A nanobody against a Pseudomonas Rid family hydrolase

The target was a Rid family hydrolase from Pseudomonas. The site on it was mostly helical: one helix offered a hydrophobic patch flanked by polar and charged side chains, and beside it lay the start of another helix and the loop leading into it.

The target sequence was: MSIGKCLSHIVVNKGTAYLTGQAPVDRDQGICGRARQVLALIGELLRSADTCEANINFAQLWLKHVVRDFLAMNSVWEEWISHESLPARATVEANLAADSILVDIALQAAID

The binder was a nanobody, and it began as: EVQLVESGGGLVQAGGSLRLSCVASGIDISKYAMAWYRQPPGNERDWVATILKSRTNYADSVKGRFTVSRDNAKNTLYLQMNSLEPEDTATYYCWDYYHDIWGQGTLVTVSS

Predicted starting complex, target first:
């Protein structure tokens, strides 16, 4: 699935799904509501590639306000992720693609 | 229903101390990220501090002077404010990250 002329939602190569960065649709919520939306979108994309949260290898998290939002965002992540197989993860602060974005998550997962 | 009620605001001279309370009902604050924000007269709400379980983060402007804590038995969040400055004058709000619920606010005025 492609987005315009320059990227795809998912790229599958040699048994690995690479997901484009996901940002929330409803941007009027606080960081926890935004994180839930992003993770729900990611879950849907993983299923469409015949994989799941337990197969995530690496996740890149970007936060607009890391000092403010990390603890709350991380609590949503911990609730969502498979504790049977925890992924590698990096969380960093960044100015994101639009001023209204507080969290963006990209990741890759193995396909069984 | 989640409700948050702040108290403890008032007039204090610069260099003084004040402790704010936020009594919560309908939520167990020991499980969820909570925050203090403040709104100076004529300005936007600014983040002050976040607490989740035993972990805390602070805005740079208050670090070392303010301490967020909680009493789980009373379901109450506290903000201890020391070495107050006129720039700390604001209405202080507690906030529930999980439900996106604000309290009514309590006014703190710091005179020089």
């Amino acid at each position: 699935m492609s987005i315009g002329k320059c990227l795809s939602h998912i790229v599958v190569n040699k048994g690995t799904a690479y997901l484009t960065g996901q940002a929330p649709v409803d941007r009027d919520q606080g960081i926890c509501g935004r994180a839930r939306q992003v993770l729900a979108l990611i879950g849907e994309l993983l299923r469409s590639a015949d994989t799941c949260e337990a197969n995530i290898n690496f996740a890149q998290l970007w936060l607009k306000h890391v000092v403010r939002d990390f603890l709350a965002m991380n609590s949503v992540w911990e609730e969502w992720i498979s504790h049977e197989s925890l992924p590698a993860r990096a969380t960093v602060e960044a100015n994101l693609a639009a001023d209204s974005i507080l969290v963006d998550i990209a990741l890759q997962a193995a396909i069984d | 229903e989640v409700q948050l009620v702040e108290s403890g605001g008032g007039l204090v001279q610069a260099g003084g101390s004040l402790r704010l309370s936020c009594v919560a009902s309908g939520i167990d604050i020991s499980k969820y990220a909570m925050a203090w924000y403040r709104q100076p007269p004529g300005n936007e709400r600014d983040w002050v501090a976040t607490i989740l379980k035993s972990r805390t983060n602070y805005a740079d402007s208050v670090k070392g002077r303010f301490t967020v804590s909680r009493d789980n038995a009373k379901n109450t969040l506290y903000l201890q404010m020391n070495s107050l400055e006129p720039e700390d004058t604001a209405t202080y709000y507690c906030w529930d990250y999980y439900h996106d619920i604000w309290g009514q606010g309590t006014l703190v005025t710091v005179s020089s």

Residues are numbered sequentially along each chain, so the numbers do not follow an antibody convention. Every structure and every change in binding described here was computed, and none was measured.

In the starting model, the binder's CDR2 lay along the main helix. Its Leu52 and Arg55 rested on target Leu71, while its Thr50 and Asn57 formed hydrogen bonds to the backbone of target Arg68 and Val67, respectively. Framework Trp47 covered that same pair, and Ala33 of CDR1 met target Ala72. CDR3 reached across to target Gly30, Ile31 and Arg36. Each round made one mutation in the template, meaning the best design up to that point.

The first round put proline in place of binder Ala33, and predicted affinity fell. The alanine had sat against target Ala72, whereas the proline variant could not be placed reliably on the target. Proline removes a backbone amide hydrogen and restricts the chain, so it may have distorted this close approach. The starting design remained the template.

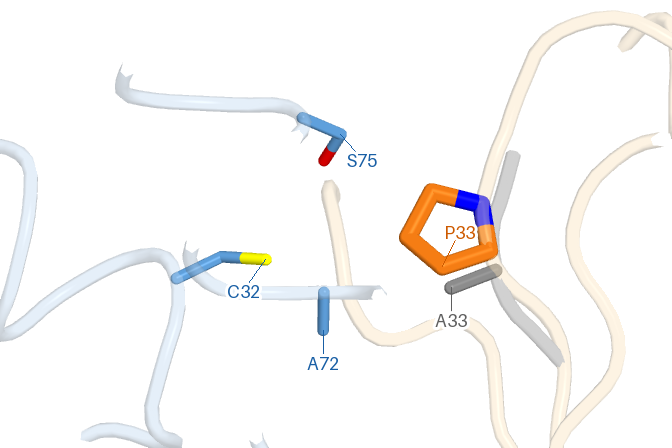
Proline in place of binder Ala33, with the old side chain in gray, the new one in orange, and target Cys32, Ala72 and Ser75 in blue. These views use one predicted model apiece and draw its polar contacts as dashes; only those that persist from model to model count as bonds in the text.

Next came proline in place of Lys53 in the binder's CDR2, which was predicted to bind much more weakly. The lysine had no consistent contact with the target, and the variant found no convincing binding position. The contacts therefore did not explain the loss, although a change in the shape of the loop was a plausible cause.

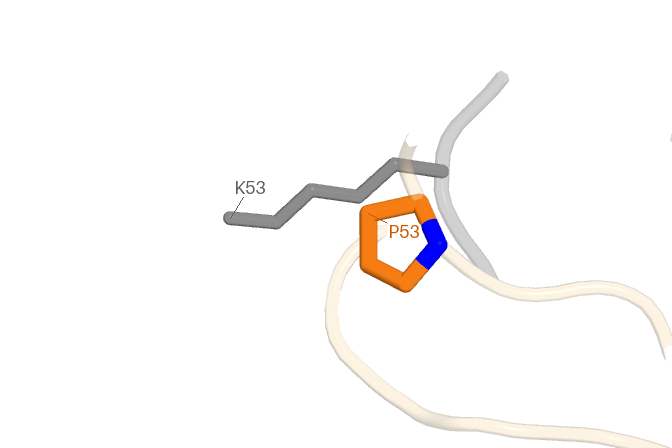
Proline in place of binder Lys53, overlaid on the earlier design's pose, with no target residue near enough to draw.

With leucine in place of the same Lys53, predicted affinity decreased, though less severely. Again there was no trustworthy model of the complex and no lysine contact whose loss could be blamed. Perhaps this loop position was better suited to a flexible, polar residue. Lysine stayed.

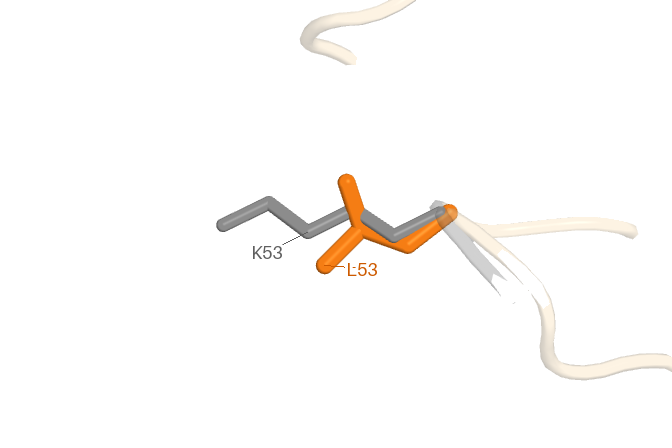
Leucine in place of binder Lys53, with no target residue close enough to show.

Round four tried methionine in place of binder Arg55, and predicted affinity rose. Both side chains lay against target Leu71, so the partner was unchanged. The likely difference was chemical: methionine offered the leucine a long, flexible, nonpolar surface without bringing a charge next to it. This design became the template.

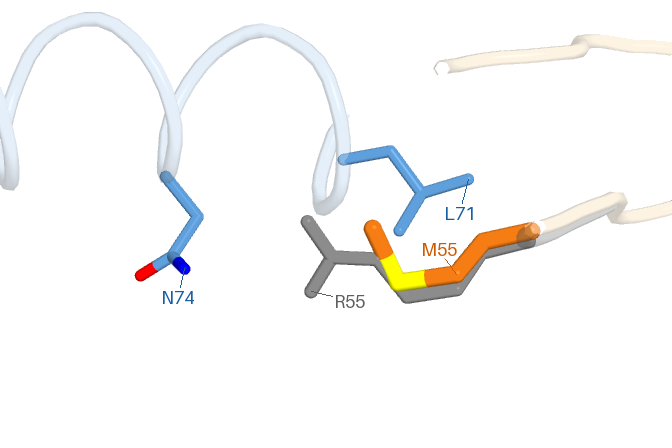
Methionine in place of binder Arg55, beside target Leu71 and Asn74.

Tyrosine in place of binder Ala33 had a strongly negative predicted effect. Where a methyl group had met target Ala72, there was now a whole aromatic ring to accommodate, and no dependable pose emerged. The simplest inference was that the two proteins came too close here to leave room for it.

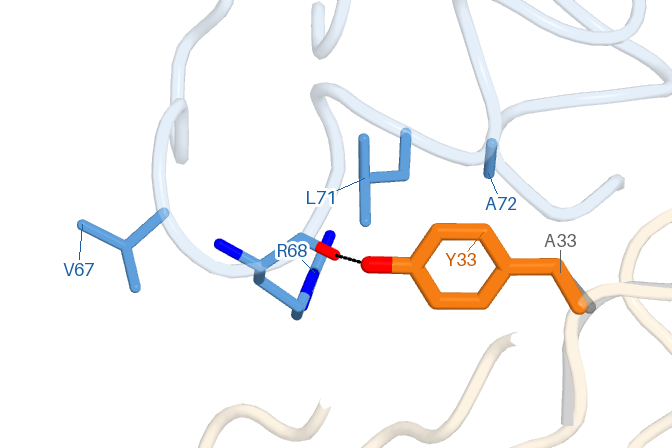
Tyrosine in place of binder Ala33, with target Val67, Arg68, Leu71 and Ala72.

In round six, aspartate in place of Tyr98 in the binder's CDR3 left predicted affinity about the same. The tyrosine had leaned on target Arg36, and the aspartate formed a salt bridge with it instead. A charge pair has to pay for the water it displaces, and this one apparently returned only about as much as the ring had given. The template kept its tyrosine.

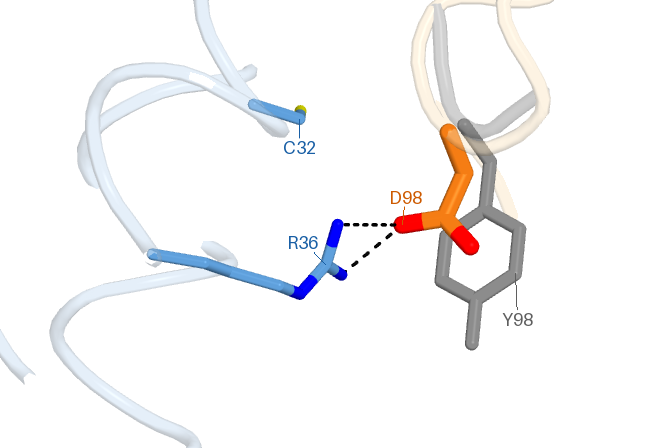
Aspartate in place of binder Tyr98, near target Cys32 and Arg36.

One position earlier, arginine in place of binder Tyr97 was expected to reduce affinity greatly. The tyrosine had touched target Ile31 and Ala72 and formed a hydrogen bond to the backbone of target Arg68. The arginine variant had no well-defined position on the target. A long, charged side chain was probably a poor match for those nonpolar neighbors.

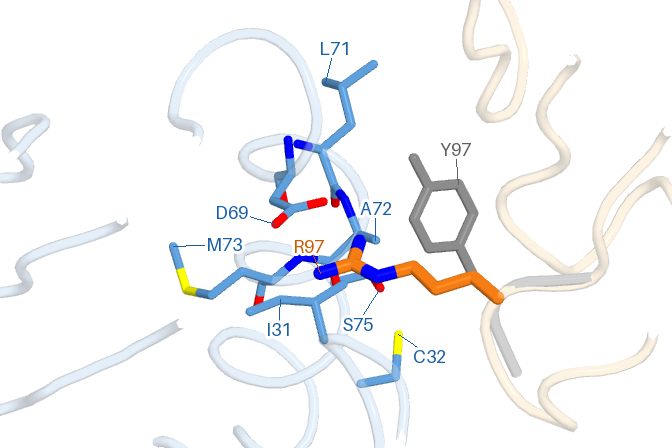
Arginine in place of binder Tyr97, overlaid on the earlier design's pose, with target Ile31, Cys32, Asp69, Leu71, Ala72, Met73 and Ser75.

Round eight put tryptophan in place of Tyr97, and predicted affinity fell sharply. The tyrosine's contacts with target Ile31, Ala72 and Arg68 again gave way to an uncertain pose. Keeping an aromatic ring was evidently not enough, and the larger indole may not have fitted where the two helices met. Neither replacement was kept.

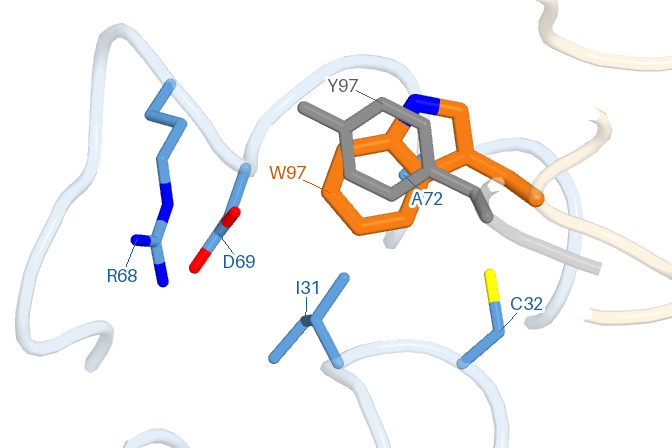
Tryptophan in place of binder Tyr97, among target Ile31, Cys32, Arg68, Asp69 and Ala72.

A design with leucine in place of binder Asn57 was predicted to bind far more weakly. The asparagine had rested against target Val67 and made a hydrogen bond to its backbone. In the variant the nanobody docked differently, with the leucine against target Gln37. Leucine is similar in size, but its side chain cannot form hydrogen bonds, which suggested that the amide had helped hold CDR2 in register. Asparagine was retained.

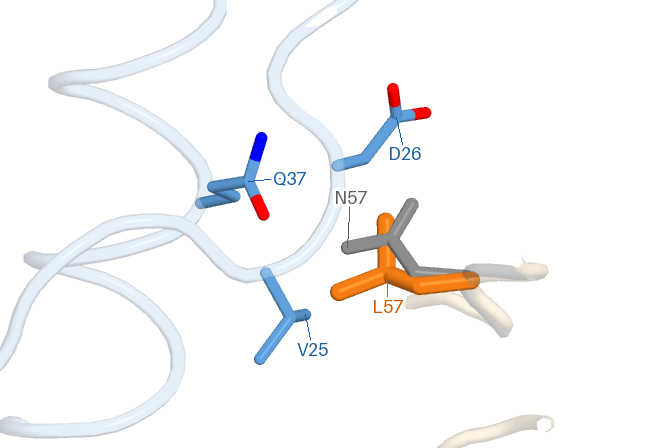
Leucine in place of binder Asn57, with the old binder overlaid on the new pose, near target Val25, Asp26 and Gln37.

Round ten introduced tryptophan in place of binder Leu52, and predicted affinity increased. The leucine had contacted target Leu71, while the tryptophan stretched farther along the helix, over Asn74, Ser75 and Glu78. Binder Lys53 also gained a salt bridge with target Glu78. In exchange, binder Thr50 lost its hydrogen bond to the backbone of target Arg68, and binder Asp100 lost a contact with target Gln29. The broad ring and the new charge pair seemed to outweigh those losses, and the template now carried Trp52 with Met55.

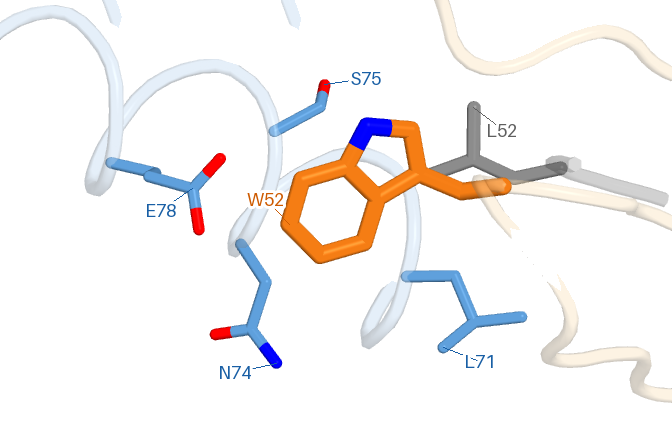
Tryptophan in place of binder Leu52, alongside target Leu71, Asn74, Ser75 and Glu78.

Threonine in place of binder Tyr97 came next, and this design was predicted to bind much more tightly. In the template, the tyrosine had contacted target Ile31, Cys32 and Ala72. Threonine kept only Ala72, but the neighboring binder Tyr98 gained a contact with target Val76. Taken with the arginine and tryptophan results, this suggested a crowded spot where a short side chain let CDR3 settle more comfortably. Touching more of the target had not made tyrosine the better residue, and Thr97 joined the template.

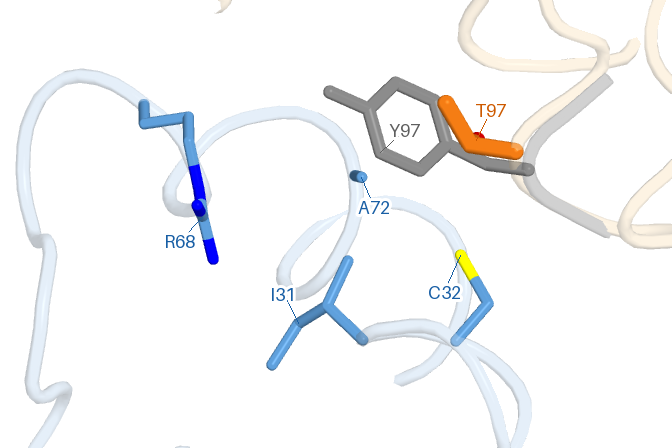
Threonine in place of binder Tyr97, with target Ile31, Cys32, Arg68 and Ala72.

In round twelve, serine in place of binder Thr56 made no appreciable difference to predicted affinity. Either residue only grazed target Leu71, so the methyl group that distinguishes them probably contributed little. The template was unchanged.

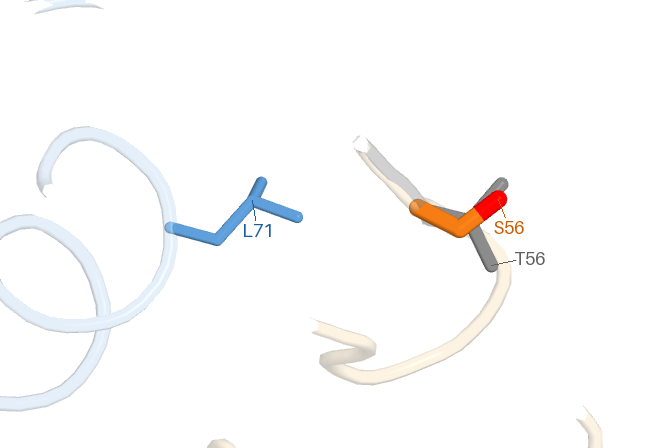
Serine in place of binder Thr56, near target Leu71.

With leucine in place of binder Ala33, predicted affinity decreased steeply. The leucine kept the alanine's contact with target Ala72 and reached Leu71 as well. However, binder Trp52 lost its hold on target Leu71, and binder Asn57 no longer nestled against target Val67 or Leu71. The added bulk appeared to wedge CDR2 away from the helix. As with proline and tyrosine, a residue larger than alanine had fared worse, and alanine stayed.

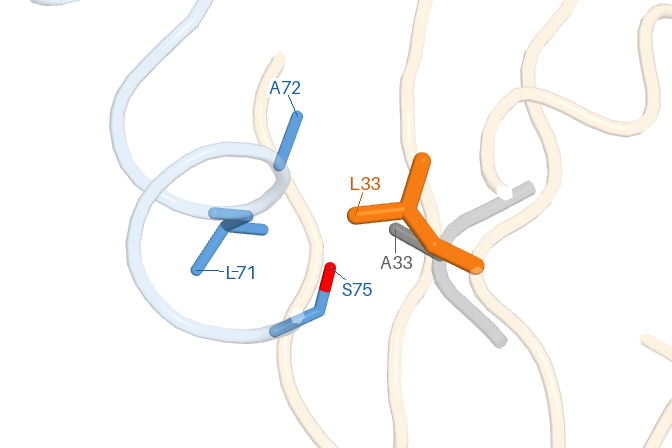
Leucine in place of binder Ala33, facing target Leu71, Ala72 and Ser75.

The predicted effect of aspartate in place of binder Ser54 was roughly neutral. Neither residue engaged the target in any lasting way, so the new charge presumably faced solvent. The mutation was not carried forward.

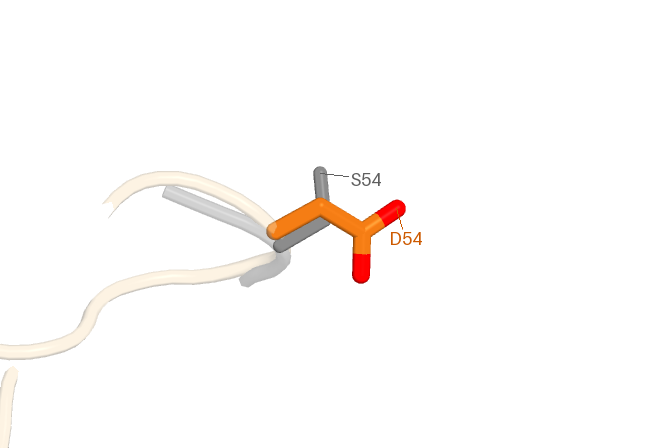
Aspartate in place of binder Ser54, with no target residue within drawing range.

Round fifteen put phenylalanine in place of binder Asp100, which was expected to reduce affinity substantially. By this stage the aspartate only brushed target Gly30. The phenylalanine spread over target Asp28, Gln29 and Gly30, while binder Trp95 lost its own contact with Gly30. A bulky hydrophobic ring probably gained little from this polar loop and displaced a useful neighbor. Aspartate remained.

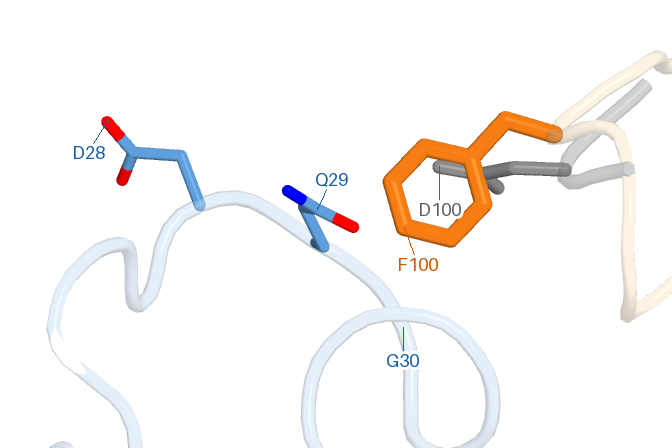
Phenylalanine in place of binder Asp100, beside target Asp28, Gln29 and Gly30.

Leucine in place of binder Trp52 restored the starting residue at that position, and predicted affinity fell. In this template the tryptophan covered target Leu71, Asn74, Ser75 and Glu78. Leucine reached only Leu71 and Ser75, and binder Asn57 also lost touch with target Leu71. The reversal indicated that the larger ring still mattered with Thr97 present, so tryptophan was kept.

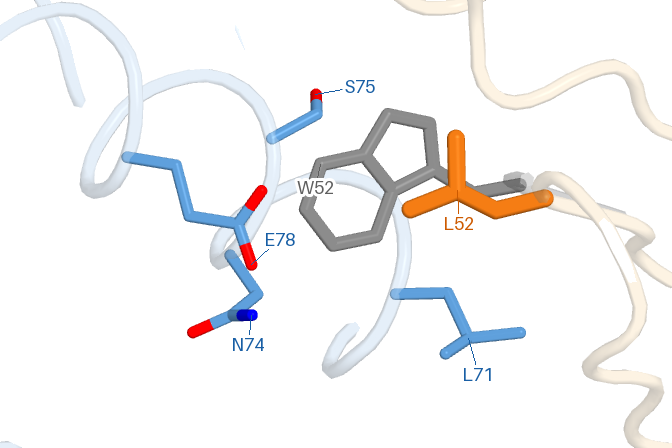
Leucine in place of binder Trp52, with target Leu71, Asn74, Ser75 and Glu78.

The best design overall was the one from round eleven, with tryptophan in place of Leu52, methionine in place of Arg55 and threonine in place of Tyr97. It was predicted to bind far more tightly than the starting nanobody, and its interface was modelled with confidence.

Its sequence was: EVQLVESGGGLVQAGGSLRLSCVASGIDISKYAMAWYRQPPGNERDWVATIWKSMTNYADSVKGRFTVSRDNAKNTLYLQMNSLEPEDTATYYCWDTYHDIWGQGTLVTVSS

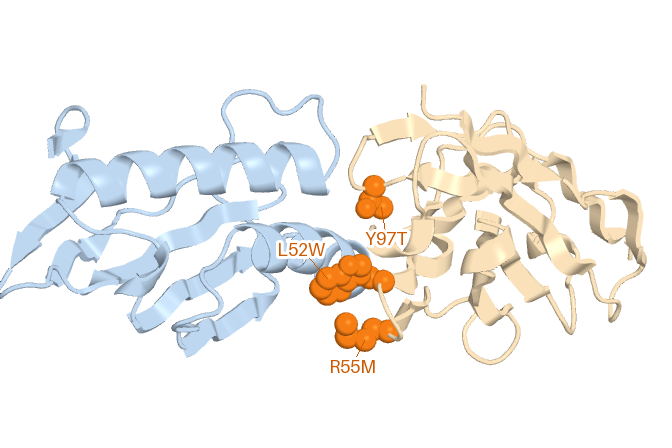
The whole final complex, with the target in pale blue, the binder in pale orange, and the side chains that differ from the start as orange spheres.

What the predictions favored was a binder fitted closely around target Leu71 and Ala72. On the Leu71 side, they preferred nonpolar methionine at binder position 55 and a broad tryptophan at 52, extending along the helix. Polar contacts flanked these, with binder Asn57 bonded to the backbone of target Val67 and binder Lys53 paired with target Glu78. Opposite Ala72, they preferred small side chains, alanine at binder position 33 and threonine at 97. Binder Tyr98 linked target Arg36, Val76 and Glu79, although aspartate had served about as well in an earlier template. Binder Trp47, Thr50 and Trp95 completed the interface but were never varied, and positions 54 and 56 tolerated the one mutation tried at each.

The predictions argued against extra bulk at binder positions 33 and 97, proline or leucine at 53, leucine at 57, and a large hydrophobic ring at 100. Added size was favored along the helix beyond target Leu71, while the surface facing target Ala72 was best kept compact.